The target is an RNA polymerase sigma-70 region 2 domain-containing protein from Bacteroidota.

Target sequence: MSYNSRYHHTAVQLQEEHLIIEAAKADPNNFAPLYDKYYKQIFGYLYQRMEDKDTAFDLTSQVFLKALTNLSKYEFKGVPFASWLYRIAHSELMQLFREQKINVVSMRILAT

Starting binder: MDILDITEEDIEKMSDEELEELAQRLYEYVESDDDPDEITPGGMSIRELLNIFFAMMKEKKFSPHYIRFYKSILKAILKMLKKSQ

Computed backbone of the complex, before any changes:
């Protein structure tokens, strides 16, 4: 069954990705494969949680910019690189919602 | 120099050709400067950001989501340069 063969390659896929990440750390010109691999997943995650497509595009760009500029701090912990990207994306999304919620709530609650 | 007068709003309005021209001007500015004194908290220099811009732009030049990413890179570089002033 071809279904189970995908499951058997997870550790190899993590090792191959770790090498790509280390290459990108050594030479940032190697960042493009990571961007290409994960762009759609990160955009989809963000867009599903908001109505504005342009904001989702902009937030996606900010996620990858943060990943790029902080790549030297990334520590491979035996989990996919996507896990770190999703943490950044979640943080950016929560920050956006807090700013939007604070603006609306501030106009109505803090005026007291 | 006029390069330090460019704003983030200016970058948002730029065409693909204008973004490439800005990146080239920034590259020449940084190469002529005796000290690349600003880096990100992660240790990435302006030169490294520009090299990534050029590498990615050559491969994926016209996709809208890449253009948004390129603009974010150039805005970050511009902010770093203005901080060092």

All structures here are computed, so every effect on binding is a prediction rather than a measurement.

## Positions 65 and 69

What happens if we change the binder's His65 to Arg and Phe69 to Tyr? The pair is predicted to be severely damaging, and the model cannot place the mutant reliably. Originally, His65 lies against the target's Tyr35, Tyr39 and Phe57, while Phe69 nestles among its Phe31, Tyr35, Phe64 and Leu65. Burying a hydroxyl in that greasy pocket may be costly, though either mutation could be responsible. The starting design remains the current lead.

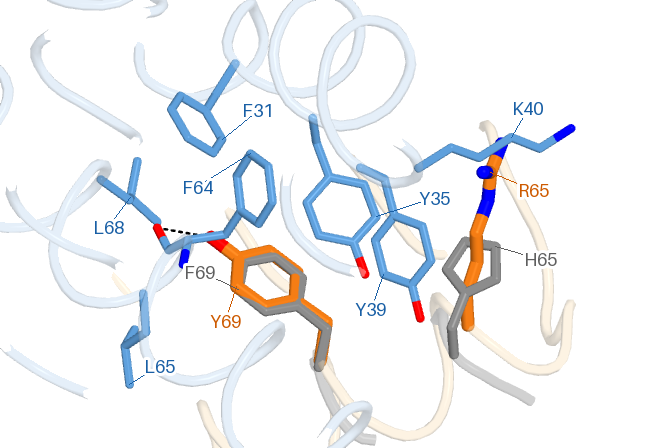
His65 to Arg and Phe69 to Tyr near target Tyr35, Tyr39 and Phe64, with old side chains gray, new ones orange and target residues blue. These views use one predicted model apiece and draw its polar contacts as dashes; some don't hold up in repeat predictions, and the text doesn't count them.

## Positions 48 and 73

How about Glu48 to Asp with Ile73 to Thr? This mutant is far inferior by the score. The shorter Asp48 no longer reaches target Pro28, and binder Met56 leaves target Ala32. Position 73 only grazes target Leu65 either way. These small changes hardly explain so large a drop.

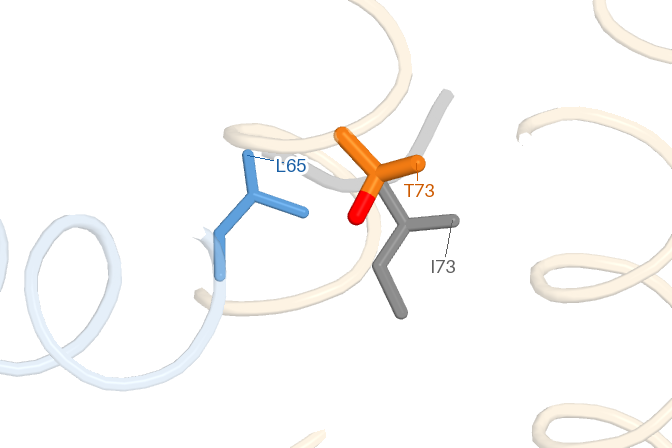
Ile73 to Thr beside target Leu65.

## Positions 66 and 69

Suppose we take Tyr66 to His and Phe69 to Thr? By the model, the mutant is much less likely to bind, and no dependable complex emerges. In the current lead, Tyr66 rests on target Tyr35 and hydrogen-bonds to target Asp36. Histidine may not reproduce that, and threonine is probably too small for Phe69's pocket.

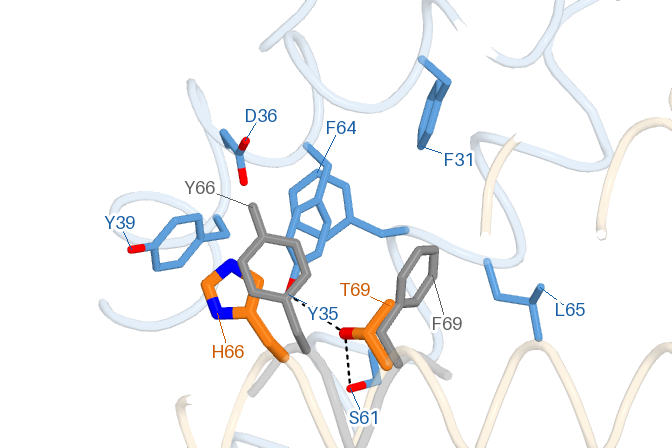
Tyr66 to His and Phe69 to Thr near target Tyr35, Asp36 and Phe64.

## Positions 42 and 51

What would Gly42 to Met and Asn51 to Asp do? They are expected to hurt. In the binder's loop, Met42 meets target Leu65 and Thr69, and its backbone hydrogen bond moves from target Ser72 to Thr69. Binder Thr40 and Met56 both lose packing, so the loop may need glycine's flexibility. Position 51 stays at the fringe of target Asn29.

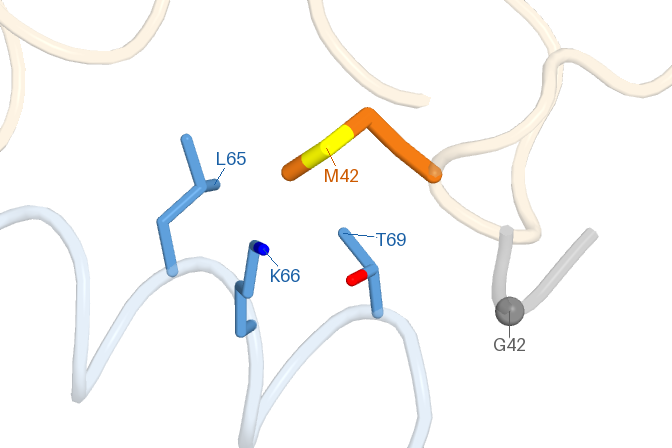
Gly42 to Met near target Leu65 and Thr69, with the old binder overlaid on the new pose.

## Positions 55 and 68

Where do Ala55 to Thr and Arg68 to Tyr take us? The pair is predicted to be advantageous, and this mutant becomes the current lead. Thr55, on helix 3, keeps alanine's contact with target Asn29 and adds a hydrogen bond. Tyr68, on helix 4, stays against target Phe57 but gives up salt bridges to target Asp54 and Asp58. Elsewhere, binder Lys60 pairs with target Asp36. The gains seem to outweigh the losses, though neither mutation can be credited alone.

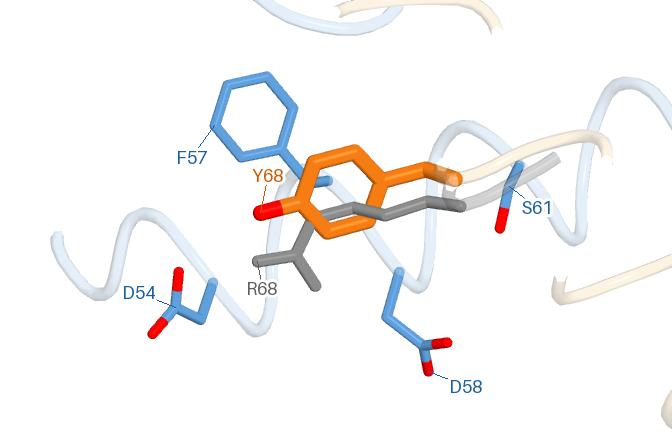
Arg68 to Tyr beside target Asp54, Phe57 and Asp58.

## Positions 51 and 55

What do you expect from Asn51 to Asp and Thr55 to Ile? The mutant is inferior by the score. Ile55 still touches target Asn29 but has no hydroxyl to bond with it, and Asp51 loses its faint contact there. Weaker polar pairing with Asn29 is a plausible cause.

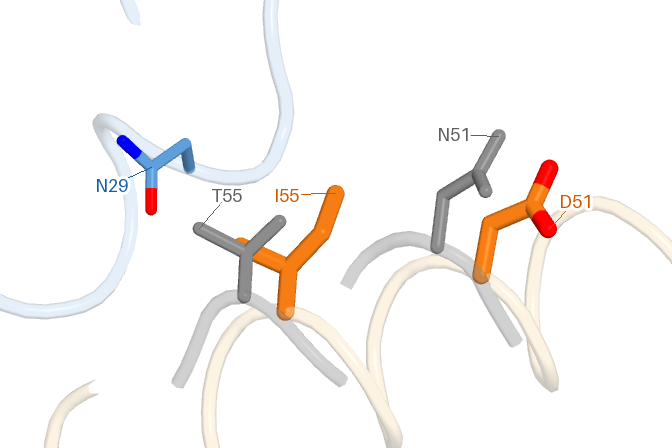
Asn51 to Asp and Thr55 to Ile around target Asn29.

## Positions 49 and 72

And Leu49 to Tyr with Ser72 to Leu? These are expected to hurt badly. Tyr49 firms up a marginal contact with target Thr69, while Leu72 trades a hydrogen bond to target Ser61 for packing against Ser61, Gln62 and Leu65. The binder's Thr40 and Pro41, however, lose contacts with target Thr69 and Lys73. Perhaps the added bulk unseats that loop.

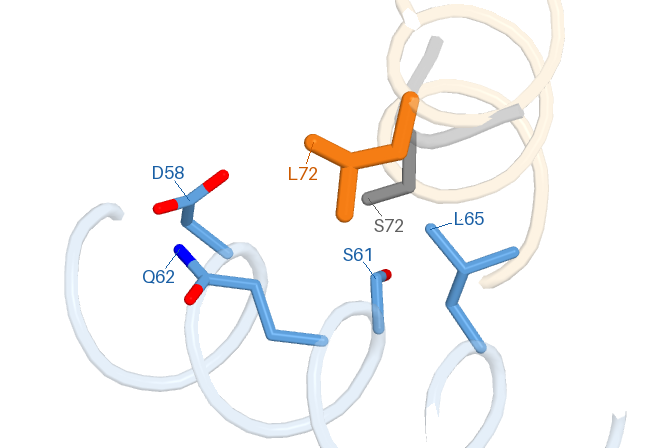
Ser72 to Leu near target Ser61, Gln62 and Leu65.

## Positions 33 and 38

What if we remove two negative charges, with Asp33 to Asn and Glu38 to Ala? The change is predicted to be tolerated, with no real gain, so the current lead stands. Neither loop position engages the target steadily before or after, which probably explains the indifference.

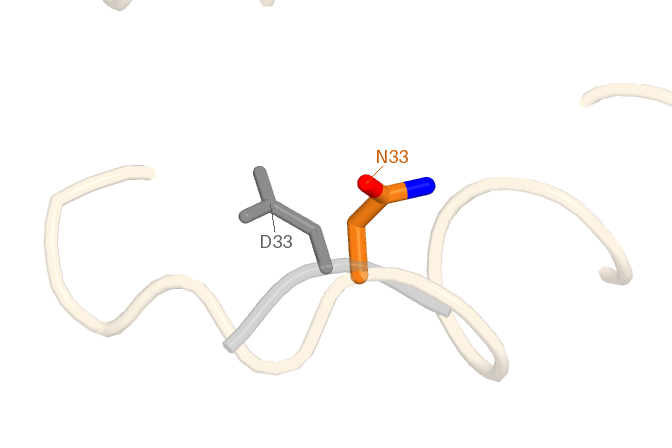
Asp33 to Asn, with no target residue close enough to draw.

## Positions 56 and 66

How does the binder fare with Met56 to Gln and Tyr66 to Ile? It is far less likely to bind, by the model. Gln56 exchanges packing on target Ala32 for a hydrogen bond to the backbone of target Asn29, while binder Thr55 loses its own bond to that residue. Ile66 still meets target Tyr35 but cannot bond to Asp36, and binder Lys60's salt bridge goes too. Depriving Asp36 of both partners may be expensive.

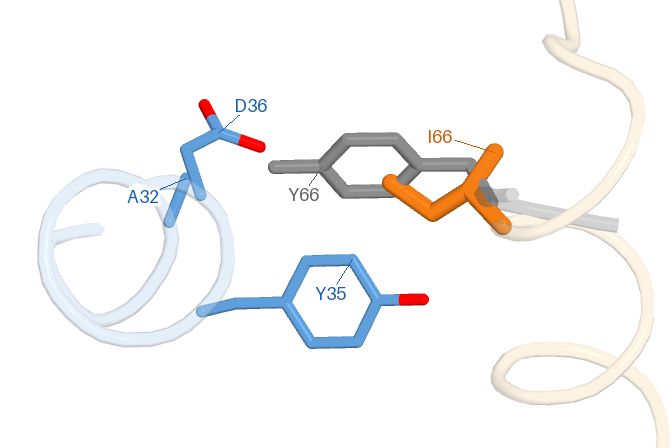
Tyr66 to Ile near target Ala32, Tyr35 and Asp36.

## Positions 41 and 43

What follows from Pro41 to Ala and Gly43 to Leu? The pair is predicted to be damaging. Where glycine made little contact, Leu43 gains a backbone hydrogen bond with target Thr69 and leans on Lys73. But binder positions 41 and 42 lose their backbone bonds to target Lys73 and Ser72, suggesting that the original residues shape this loop.

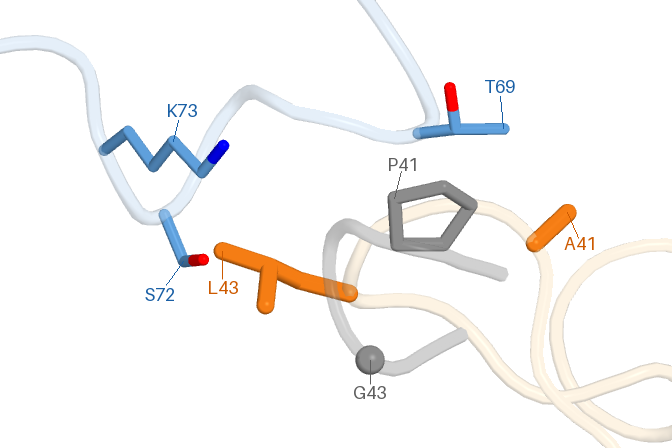
Pro41 to Ala and Gly43 to Leu beside target Thr69, Ser72 and Lys73.

## Positions 65 and 76

Would His65 to Asp and Ala76 to Leu help or hurt? They are expected to help, and both enter the current lead. Asp65 preserves histidine's backbone hydrogen bond to target Tyr35 and its contact with Tyr39. Leu76 settles against target Leu65, which alanine scarcely reached. That hydrophobic contact is an attractive explanation, but Asp65 may contribute too.

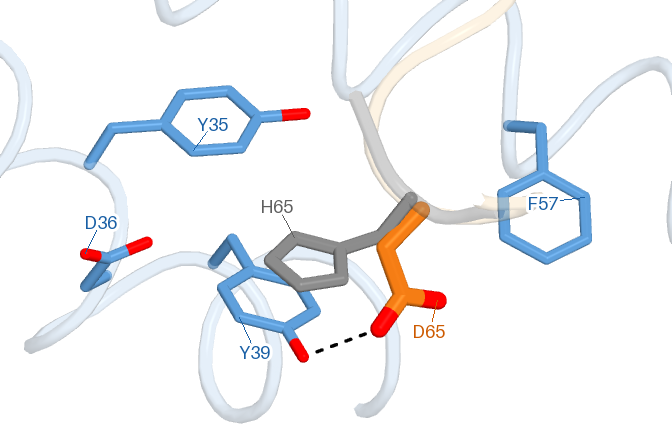
His65 to Asp near target Tyr35, Tyr39 and Phe57.

## Positions 52 and 55

What about Ile52 to Arg alongside Thr55 to Ile? The mutant is about level by the score and is not kept. Arg52 retains contact with target Pro28 and Leu68, presumably through its hydrocarbon stem, and bonds to the backbone of target Ala24. Ile55 swaps the hydrogen bond to target Asn29 for packing on Pro28 and Asn29. Gains and losses may cancel.

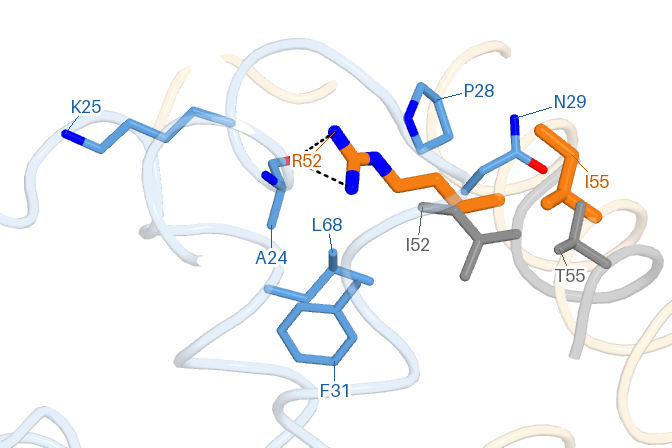
Ile52 to Arg and Thr55 to Ile near target Ala24, Pro28, Asn29 and Leu68.

## Positions 69 and 72

How do Phe69 to Trp and Ser72 to Tyr play out? They are predicted to be highly damaging, leaving no trustworthy binding arrangement. Phe69 occupies the target's aromatic pocket, while binder Ser72 now only skims target Ser61 and Leu65. Enlarging both may crowd this face of helix 4.

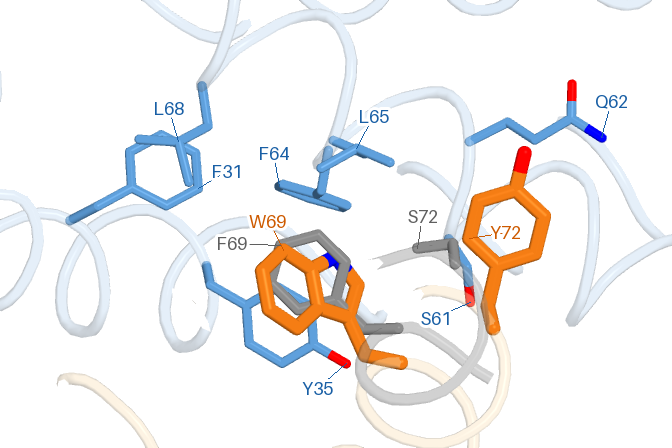
Phe69 to Trp and Ser72 to Tyr near target Tyr35, Ser61, Phe64 and Leu65.

## Positions 44 and 65

What is your guess for Met44 to Ile and Asp65 to Asn? By the model, binding becomes less likely. Met44 spans target Pro28, Leu68 and Thr69, whereas the shorter, branched isoleucine reaches only Thr69. Asn65 keeps the backbone bond to target Tyr35 but leaves Tyr39. Either loss could matter.

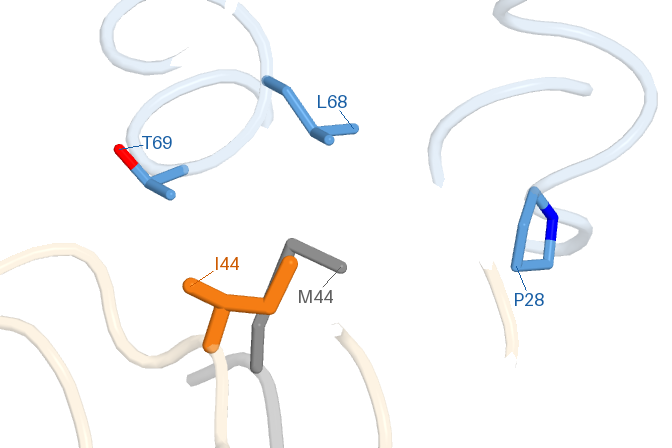
Met44 to Ile beside target Pro28, Leu68 and Thr69.

## Positions 51 and 66

Suppose we add two acids, Asn51 to Asp and Tyr66 to Glu? The result is inferior by the score. Glu66 still touches target Tyr35, but puts a negative charge beside target Asp36, where tyrosine offered a hydrogen bond. Repulsion is a likely cause. Position 51 barely changes its contacts, though every mutant carrying Asp51 has fallen behind.

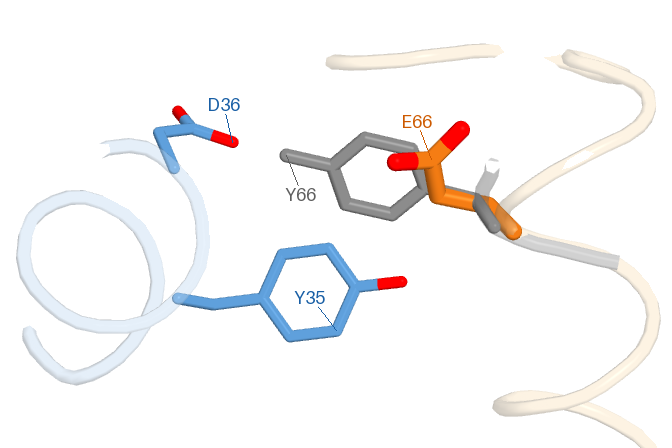
Tyr66 to Glu beside target Tyr35 and Asp36.

## Positions 51 and 72

What comes of Asn51 to Ser and Ser72 to Lys? This mutant is superior by the score and becomes the current lead. Both positions previously made only glancing contact. Now Ser51 hydrogen-bonds to target Asn29, and Lys72 lies along target Ser61 and Gln62 and forms a salt bridge with Asp58. Binder Asp65 also pairs with target Lys40. Better matching of polar groups probably accounts for the gain.

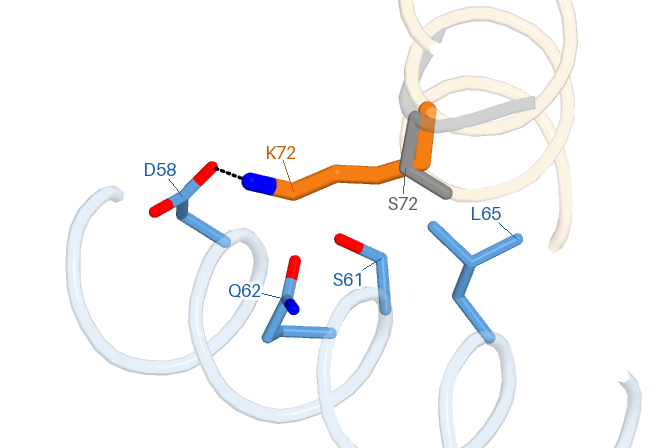
Ser72 to Lys near target Asp58, Ser61 and Gln62.

## Positions 48 and 59

How would Glu48 to Asp and Glu59 to Gln compare? They are predicted to be tolerated, without improving on the current lead. Asp48 sits more fully against target Pro28, and Gln59 just brushes target Ala32. The earlier drop with Asp48 may therefore owe more to Ile73 to Thr, although the surrounding design has changed.

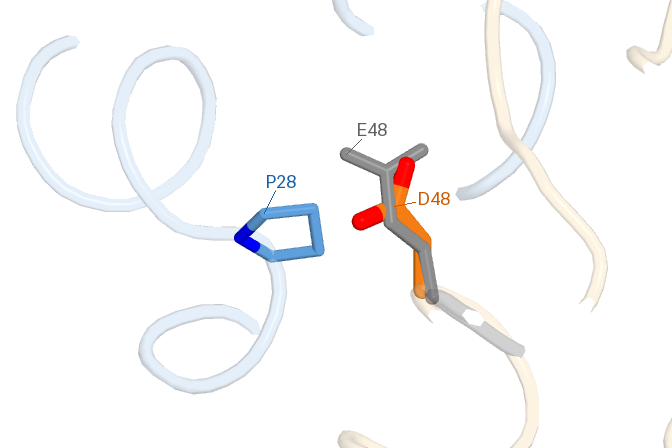
Glu48 to Asp beside target Pro28.

## Positions 49 and 68

And what of Leu49 to Phe with Tyr68 to Met? The pair is expected to hurt greatly, and the model finds no convincing placement. In the current lead, Tyr68 lies on target Phe57 and Asp58 and hydrogen-bonds to Asp54; methionine lacks both its ring and its hydroxyl. Leu49 hardly meets the target, but both mutants with a ring there fare badly, so crowding is also possible.

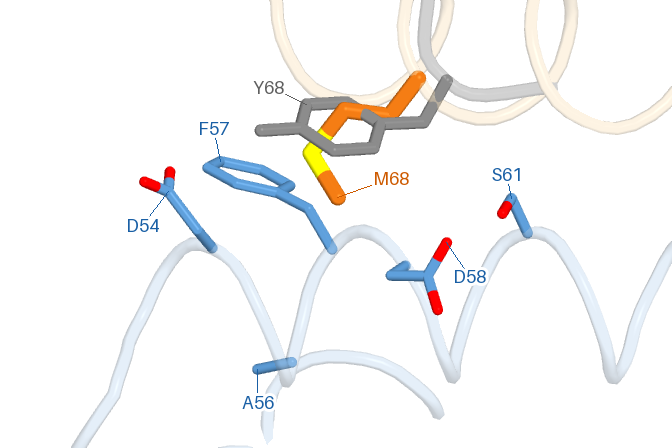
Tyr68 to Met near target Asp54, Phe57 and Asp58, with the mutant overlaid on the earlier design's pose.

## What the target wants

The best design carries Asn51 to Ser, Ala55 to Thr, His65 to Asp, Arg68 to Tyr, Ser72 to Lys and Ala76 to Leu. It is far superior to the start by the score, and its interface is confidently predicted.

Final binder: MDILDITEEDIEKMSDEELEELAQRLYEYVESDDDPDEITPGGMSIRELLSIFFTMMKEKKFSPDYIYFYKKILKLILKMLKKSQ

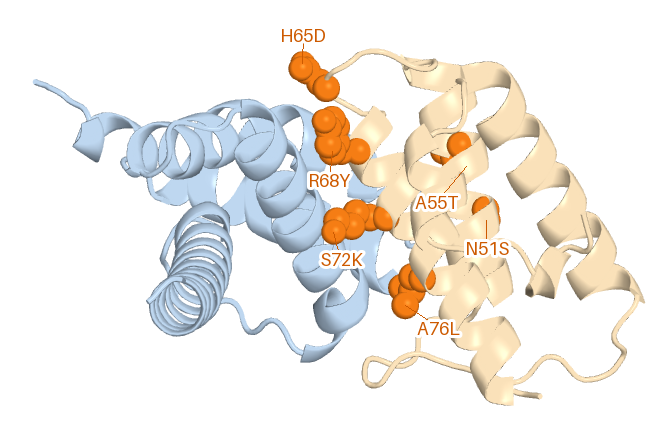
The final complex, with the target pale blue, the binder pale orange and the changed side chains as orange spheres.

The predictions favor a hydrophobic center: binder Phe69 against target Tyr35, Phe64 and Leu65, with Leu76 also on Leu65. Binder Met44 and Ile52 cover target Pro28 and Leu68, and Met56 covers target Ala32 and Tyr35.

Around that center, they favor matched polar partners. Small hydroxyl side chains at binder positions 51 and 55 serve target Asn29, Tyr66 and Lys60 serve target Asp36, and Tyr68 serves target Asp54 and Phe57. An acid at 65 faces target Lys40, and a lysine at 72 faces target Asp58.

Because the mutations come in pairs, each preference is an inference. With that caution, the predictions favor keeping the binder's Phe69 and its Pro41, Gly42 and Gly43 loop, and avoiding rings at 49, leucine or tyrosine at 72, and acids at 51 or 66.